The binder, a nanobody, covered a patch of ribosomal-protein-serine acetyltransferase from Planifilum where helices and strands form a hydrophobic pocket. The bordering loops offered a tryptophan, charged side chains and exposed backbone.

Target sequence: MLTIPVDRCTQLRLLEMSHAQAMFRLVASNRDHLRPWLPWVDRMRVESDAENYILRSLGRFSAGTEAHFGIWFREMLAGSITVERIDAWNRVAEIGYWLGKEFVGKGIMRRSAAALIDYLIEKRAINRIEIRCTPANISSQAIPLSLGFRMEGTLREAAYLKGRFHDHLLFAITAEEWKRRKQGEEETQCLPAGGPSELPGR

Starting nanobody: QVQLQESGGGLVQAGGSLRLSCAASGSISNFFRLTWYRQAPGKQREWVATMDAPGDTSYASSVEGRFTLSRDNAKNTVYLQMNSLKPEDTAVYYCNLDLVFVEYWGQGTQVTVSS

Predicted starting complex, target first:
């Protein structure tokens, strides 16, 4: 199955059926942490709900519209990072992500996002990467800011969460900007503490 | 899951024409790239022609001017019109559909050009 290396301790693995138990356990033990931003977490009540989620994710992967990765840190499922939309005509990809609470604050999401972006730009000819975050989700916003994304604007009432409409902040980076940024960075390593919060968000 | 089926191959005399079809079992409107390759006996697979998502086409120098790609999105089908065929065009022709993270191959269709 598709795997993208992140660092010595971390890799992205396309979600597959054998991951269902780990996915369910991670979500079930993190509901309060994830619920403010991810309304689906309360609908994943049993392991078979995680199986169904993975089945749908694999269907979308086969159709070329999405790619859902588990983030595996030291062989533990720590969270997820997803290519949520692919625009092949304009060579644009949108990504979203979340981490379990015990994995926040270790730089895992920043390095995971960097690895996925690098793969999309260098291996798959994507030109533009987008991230959308609600204004209230400061931790989710910290990821694109730490990676040199530009905040391009506010998408008014672009998200419907728990009976209310919320804005999205649009962050983006181009392939040229990404490559220029990379020239100033060294090889990443498995570090215990990192940057800002890696809380869930979209 | 997408399945690709090539058709339209066969035996034709030099100077003749054939139209190959590559029919997909699902929508091809969000493909990144669709490519025809060919493989003659005892040779490596070679690139023939590519169509990208906007519909721009490119061709190998050996077939440019003689082969034309087109598509019908309603039928989820891409066509390779092959005119002025030469014995050197004899090969199994394969279509390949690239969807960014995943690619699919057809089973191939035989084209034989007799002199």
């Amino acid at each position: 199955m598709l795997t993208i290396p992140v660092d010595r301790c971390t890799q992205l693995r396309l979600l597959e059926m054998s991951h269902a138990q780990a996915m369910f356990r991670l979500v079930a033990s993190n509901r309060d942490h994830l619920r403010p931003w991810l309304p689906w977490v309360d609908r994943m009540r049993v392991e078979s709900d995680a199986e169904n989620y993975i089945l749908r994710s694999l269907g979308r992967f086969s159709a070329g519209t999405e790619a859902h990765f588990g983030i595996w840190f030291r062989e533990m499922l720590a969270g997820s990072i997803t290519v949520e939309r692919i625009d092949a005509w304009n060579r644009v990809a949108e990504i979203g992500y979340w981490l379990g609470k015990e994995f926040v604050g270790k730089g895992i999401m920043r390095r995971s996002a960097a690895a996925l972006i690098d793969y999309l730009i260098e291996k798959r000819a994507i030109n533009r990467i987008e991230i959308r975050c609600t204004p209230a989700n400061i931790s989710s916003q910290a990821i694109p800011l730490s990676l040199g994304f530009r905040m391009e604007g506010t998408l008014r009432e672009a998200a419907y969460l728990k009976g209310r409409f919320h804005d999205h902040l649009l962050f983006a980076i181009t392939a040229e900007e990404w490559k220029r940024r990379k020239q100033g960075e060294e090889e990443t390593q498995c570090l215990p503490a990192g940057g800002p919060s890696e809380l869930p968000g979209r | 899951q997408v399945q690709l089926q090539e058709s339209g191959g066969g035996l034709v005399q030099a100077g003749g024409s054939l139209r190959l079809s590559c029919a997909a079992s699902g929508s091809i409107s969000n493909f990144f790239r669709l490519t025809w390759y060919r493989q003659a006996p005892g040779k490596q697979r070679e690139w023939v022609a590519t169509m990208d998502a906007p519909g721009d086409t490119s061709y190998a120098s050996s077939v440019e001017g003689r082969f034309t790609l087109s598509r019908d999105n309603a039928k989820n089908t891409v066509y390779l019109q092959m005119n002025s065929l030469k014995p050197e065009d004899t090969a199994v022709y394969y279509c390949n559909l690239d969807l960014v993270f995943v690619e699919y191959w057809g089973q191939g269709t035989q084209v034989t050009v007799s002199s």

Every structure and binding outcome here is a computed prediction, with no measurement behind it. Residues are numbered sequentially along each chain, not by an antibody scheme, and all substitutions are in the binder.

At the start, the binder's CDR3 loop placed Phe101 in the pocket, among target Leu2, Phe61, Ala67, Phe69, Val83, Ile86, Tyr119 and Leu120. CDR1 and CDR2 lay by the target loop carrying Ala88, Trp89 and Arg91. This nanobody was the first working design.

## Mutant 1: E103W

E103W replaced a CDR3 glutamate that had no consistent contact with the target. The mutant's predicted affinity seemed about the same as the working design's. Trp103 only grazed target Pro200, so the large ring probably buried little surface. The substitution was not kept.

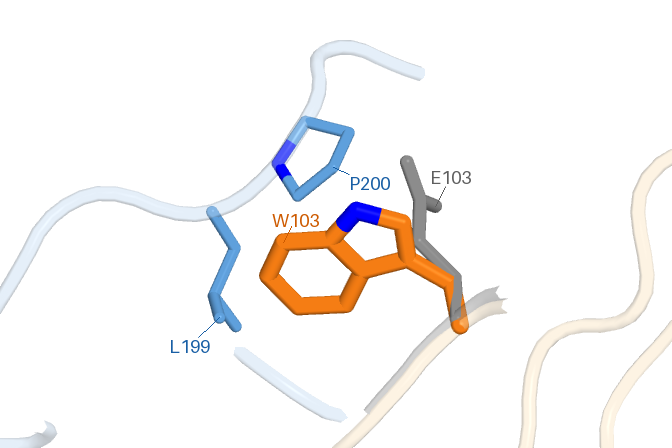
E103W near target Leu199 and Pro200, with the old side chain gray, the new one orange and target residues blue. Each close-up shows one of several predicted models, with close polar atoms joined by dashes; the text goes by what most predictions agree on, which may be fewer bonds.

## Mutant 2: F32Y

F32Y added a hydroxyl to a CDR1 ring that rested against target Arg91 and Ala125. The result was a predicted loss of affinity. The mutant could not be placed reliably on the target, so its contacts were unknown; perhaps the hydroxyl lacked room or a hydrogen-bond partner. Phe32 stayed.

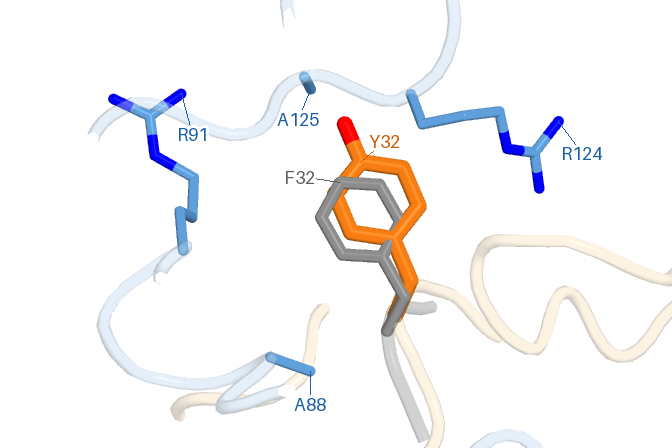
F32Y with target Ala88, Arg91, Arg124 and Ala125.

## Mutant 3: P54S+F101V

P54S changed the CDR2 proline lying against target Trp89, and F101V shrank the pocket residue. For binding, the pair was predicted to leave the binder roughly on par with the working design. Ser54 still met Trp89. Val101 touched target Phe61, Gly64, Ala67 and Ile86 but no longer reached the rest of the pocket, while binder Val100 shifted its packing from target Arg124 to Ile126. A smaller hydrophobic residue thus appeared tolerable, at least alongside Ser54. Neither substitution was kept.

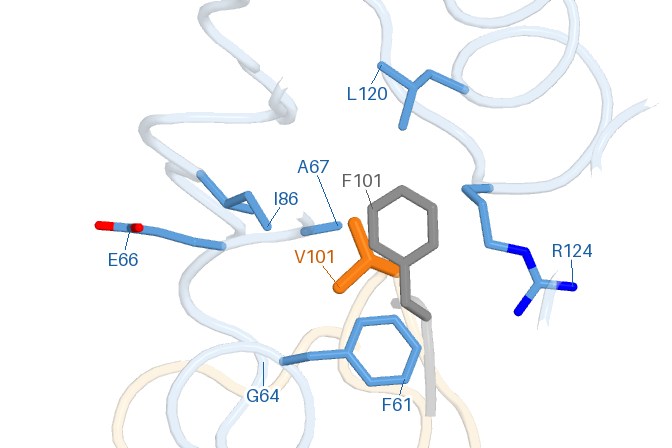
F101V with target residues including Phe61, Ala67, Ile86 and Leu120.

## Mutant 4: D98W+V100Q

In CDR3, D98W replaced an aspartate salt-bridged to target Arg124. V100Q replaced a valine that lay against target Ile86 and Arg124 and made a backbone hydrogen bond to the latter. With both, affinity was expected to fall steeply. No dependable binding geometry emerged. Tryptophan cannot form the salt bridge, and glutamine brings a polar amide to a nonpolar contact, so either could have been responsible. Both were discarded.

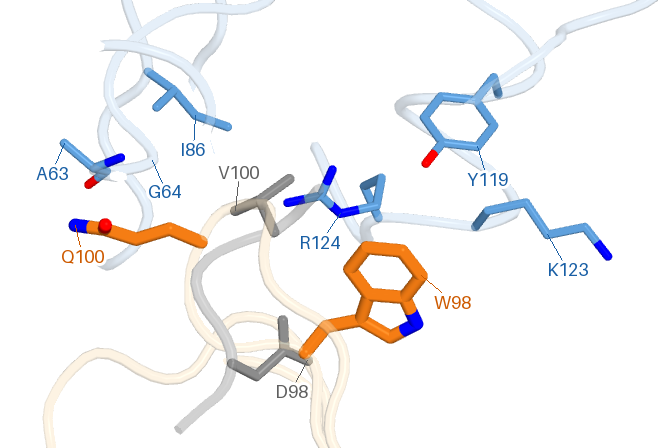
D98W+V100Q with target residues including Ile86, Tyr119, Lys123 and Arg124.

## Mutant 5: F31N+A53G

F31N replaced a CDR1 phenylalanine that only brushed target Ala88, and A53G removed a CDR2 methyl group resting on the same residue. Basically, the pair pushed predicted binding upward. The binder shifted: Asn31 settled against target Asp87 and Trp89, and Gly53 lightly touched Trp89. Binder Ser29 gained a backbone-to-backbone hydrogen bond with target Ala63, and Val100 reached target Ala88, while Phe32 left target Arg91. Removing bulk may have let the loops seat better, though neither substitution was tested alone. This became the working design.

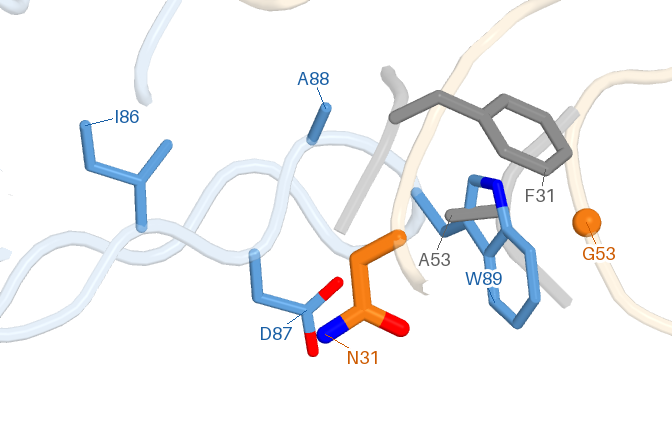
F31N+A53G with target Ile86, Asp87, Ala88 and Trp89, the old binder superimposed on the new pose.

## Mutant 6: D52I+E103W

D52I replaced a CDR2 aspartate that skimmed target Trp89, and E103W again replaced the glutamate with no lasting contact. Compared with the working design, the mutant seemed to have higher affinity in the prediction. Ile52 made a backbone hydrogen bond to Trp89, and Trp103 now lay against target Arg124. Binder Asn31 gained a hydrogen bond to target Asp87, although binder Arg33 approached the like-charged target Arg91.

The earlier neutral result for E103W might point to Ile52, but Trp103 had a different partner here, and aromatic rings pack well against arginine, so either could have helped. Both were carried forward.

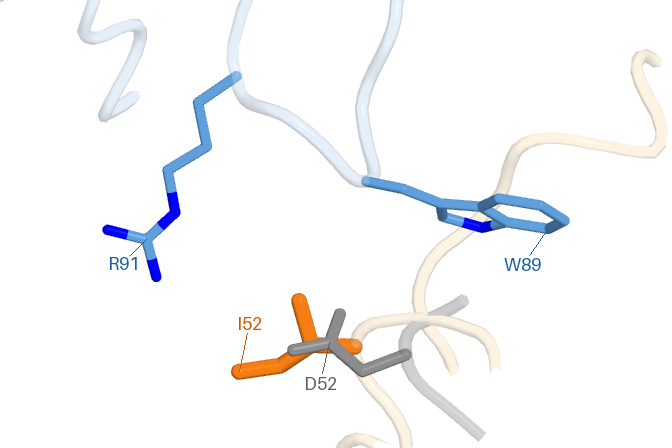
D52I with target Trp89 and Arg91.

## Mutant 7: S27F+V100N

S27F enlarged a CDR1 serine in light contact with target Ala63. V100N changed the valine now nestled among target Ile86, Ala88, Arg124 and Ile126. The pair gave a large predicted loss of affinity and was dropped. The complex was too uncertain to read. As in mutant 4, an amide in place of Val100 plausibly spoiled hydrophobic packing, but both mutants carried a second substitution.

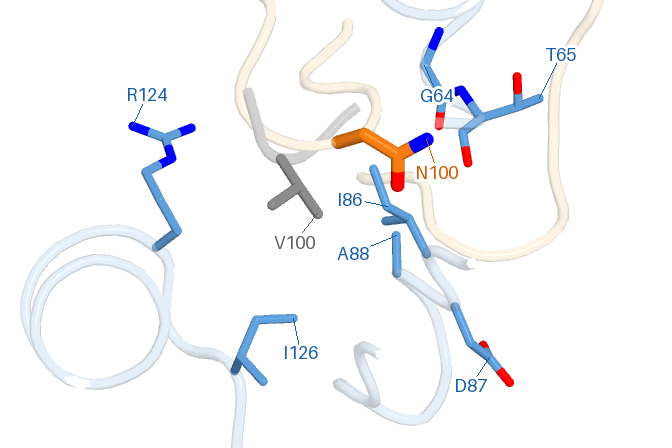
V100N superimposed on the earlier design's pose, with target residues including Ile86, Ala88, Arg124 and Ile126.

## Mutant 8: N31F+W103E

N31F+W103E restored two starting residues. Asn31 had hydrogen-bonded to target Asp87 and the backbone of Ala88 and Trp89, while Trp103 had leaned on target Arg124. In terms of modelled binding, the pair made the binder far inferior to the working design. Phe31 merely brushed Ala88, and Glu103 found no stable partner. The backbone hydrogen bonds from binder Ser29 to target Ala63 and from binder Phe32 to Trp89 also disappeared, suggesting that CDR1 had loosened. Neither reversal was kept.

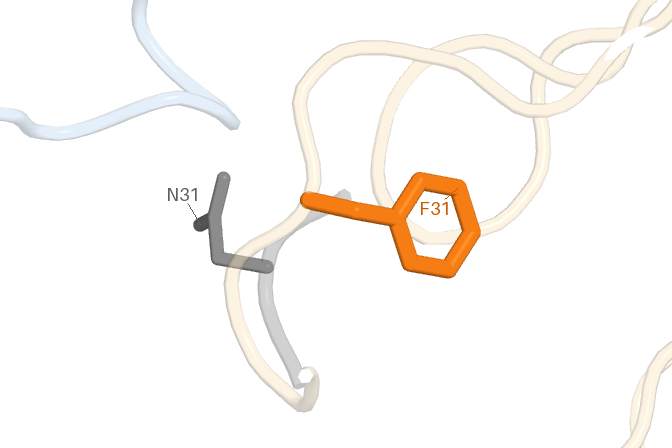
N31F, with the old binder superimposed on the new pose.

## Mutant 9: D98E

D98E lengthened the binder's salt-bridge partner for target Arg124 by one methylene. With this substitution, affinity was predicted to fall sharply. Glu98 kept the bridge, but the hydrogen bonds from binder Asn31 to target Asp87 and from binder Phe32 to target Trp89 were lost. Accommodating the longer side chain may have nudged CDR1 out of register, so reach appeared to matter even with charge preserved. Asp98 stayed.

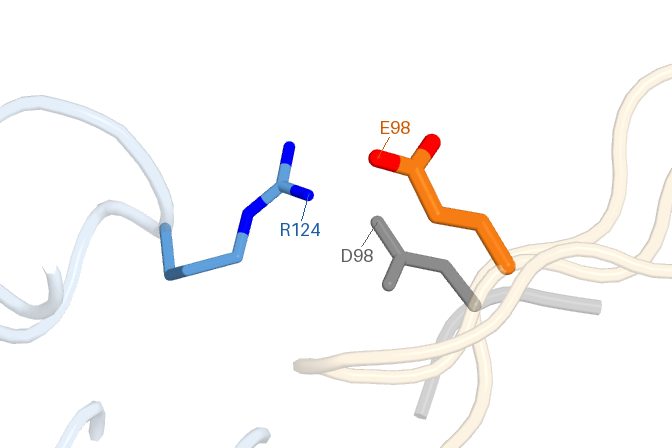
D98E with target Arg124.

## Mutant 10: F32N

F32N put a small amide at a CDR1 position whose backbone hydrogen-bonded to target Trp89. Essentially, it drove computed binding far downward. No trustworthy pose was obtained, and a backbone contact does not explain such dependence on the side chain. The phenyl ring may have supported the loop's shape, in a nonpolar setting that also disfavored tyrosine. Phe32 was retained.

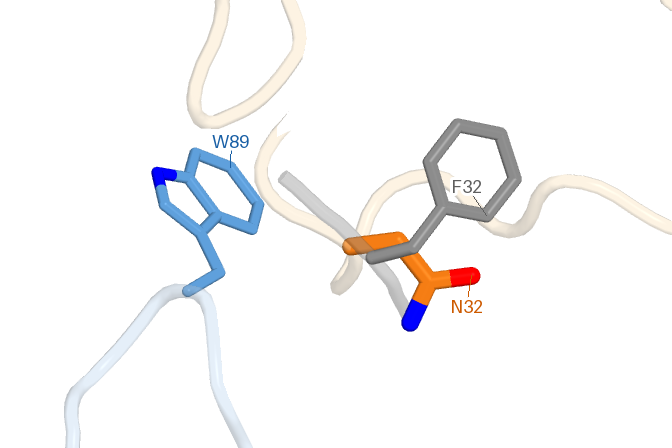
F32N with target Trp89.

## Mutant 11: I52E+F101Q

I52E introduced a charge where the binder's backbone bonded to target Trp89, and F101Q made the pocket residue polar. The mutant's modelled affinity appeared far lower than the working design's. Its placement was unresolved. Burying glutamine among target Phe61, Phe69 and Leu120 would probably be costly, though Glu52 may have contributed. Both were rejected.

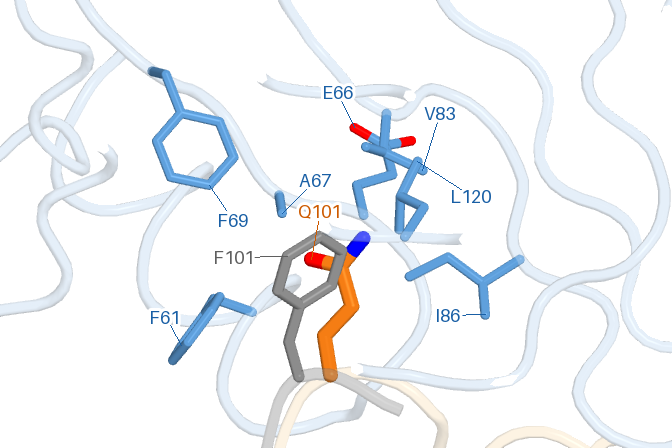
F101Q superimposed on the earlier design's pose, with target residues including Phe61, Phe69, Val83 and Leu120.

## Mutant 12: S27G+P54V

S27G removed the side chain at a position grazing target Ala63, and P54V replaced the proline against target Trp89. A predicted loss of affinity followed. Gly27 and Val54 kept those contacts, but binder Phe32 and Ile52 lost their backbone hydrogen bonds to Trp89, and binder Arg33 came close to the like-charged target Arg124. Both substitutions allow more backbone freedom, which may have unsettled the loops. The working design stood.

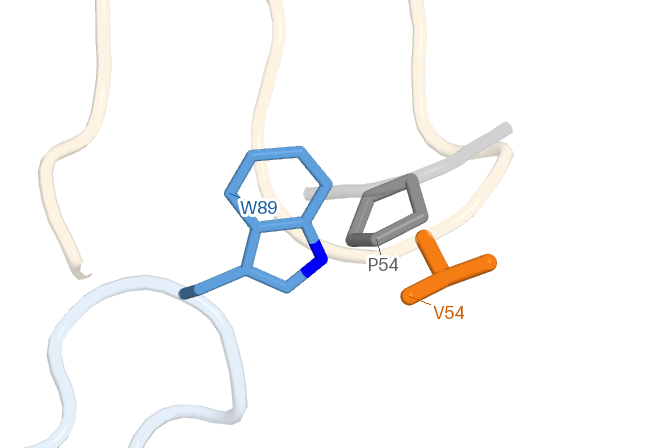
P54V with target Trp89, the old binder superimposed on the new pose.

## Mutant 13: S27Q+F101Y

S27Q lengthened the serine beside target Ala63, and F101Y added a hydroxyl to the ring in the pocket. For binding, the pair was predicted to leave the binder well below the working design, and it was set aside. No reliable contacts could be assigned. A pocket averse to polar groups would fit the results with valine, glutamine and tyrosine at position 101, although an effect of Gln27 could not be excluded.

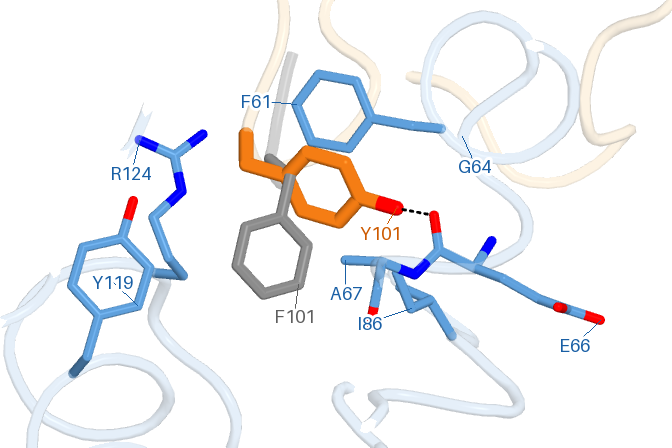
F101Y with target residues including Phe61, Ala67, Ile86 and Tyr119.

## Mutant 14: N31F+P54Y

N31F removed the amide bonded to target Asp87, Ala88 and Trp89, while P54Y put a large aromatic residue where proline met Trp89. For a binder carrying both, affinity was expected to drop heavily. The model gave no convincing arrangement. The result agreed with mutant 8 in suggesting a role for Asn31's hydrogen bonds, but Tyr54 might also have crowded the site. Neither was adopted.

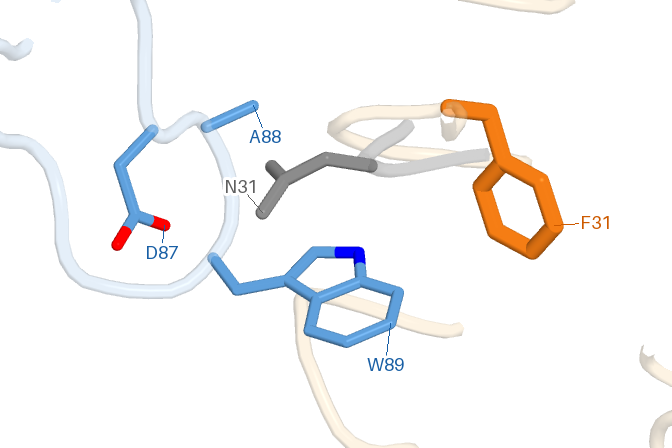
N31F superimposed on the earlier design's pose, with target Asp87, Ala88 and Trp89.

## Mutant 15: S27K

S27K placed a long, positively charged side chain where serine had brushed target Ala63. In short, it moved predicted binding upward. Lys27 only grazed target Ser62 and Ala63 and formed no salt bridge, so the contacts did not explain the gain. The substitution was kept.

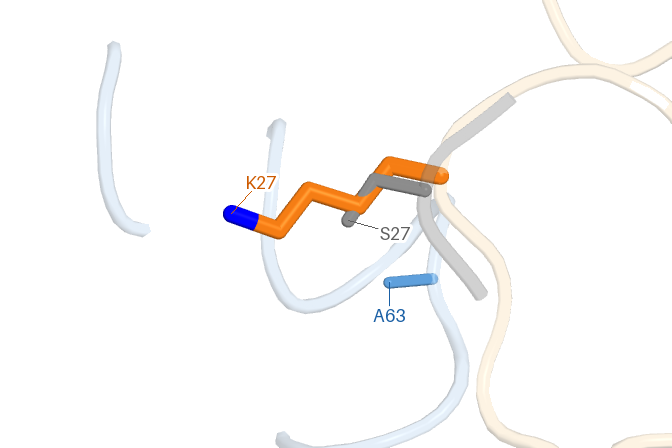
S27K with target Ala63.

## The resulting design and the target's preferences

The best design was mutant 15, carrying S27K+F31N+D52I+A53G+E103W. Its predicted binding was far better than the starting nanobody's, with moderate confidence in the modelled interface.

Final sequence: QVQLQESGGGLVQAGGSLRLSCAASGKISNNFRLTWYRQAPGKQREWVATMIGPGDTSYASSVEGRFTLSRDNAKNTVYLQMNSLKPEDTAVYYCNLDLVFVWYWGQGTQVTVSS

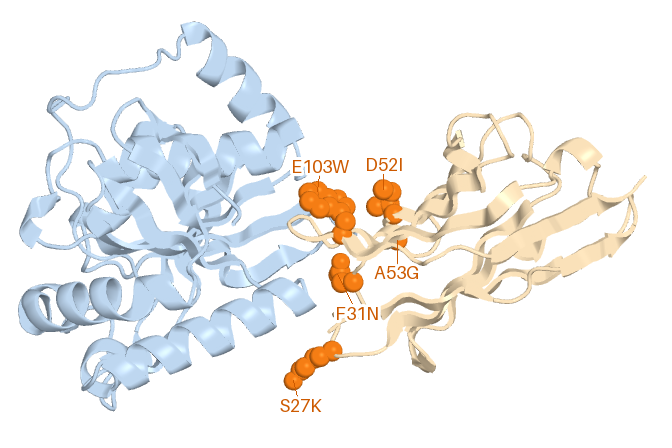
The whole final complex, with the target pale blue, the binder pale orange and side chains that differ from the start as orange spheres.

The predictions favored a hydrophobic CDR3 tip, with Phe101 in the target's pocket and Val100 against target Ile86, Ala88 and Ile126. Valine also appeared tolerable at binder position 101. Beside the pocket, they favored the short acid Asp98 paired with target Arg124, against which binder Trp103 also rested.

Along the target's Asp87 to Trp89 stretch, the favored binder offered a hydrogen-bonding Asn31, a nonpolar Phe32, and Ile52, Gly53 and Pro54 in CDR2. The substitutions at 31, 52, 53 and 103 were adopted in pairs, so their individual value remained uncertain. Lys27 helped predicted binding on its own, for no evident reason.

The predictions argued against lengthening binder Asp98 or replacing Phe32 with tyrosine or asparagine. On the weaker evidence of double mutants, they also disfavored polar side chains at 100 and 101, phenylalanine at 31, and loop changes that cost the hydrogen bonds to target Trp89.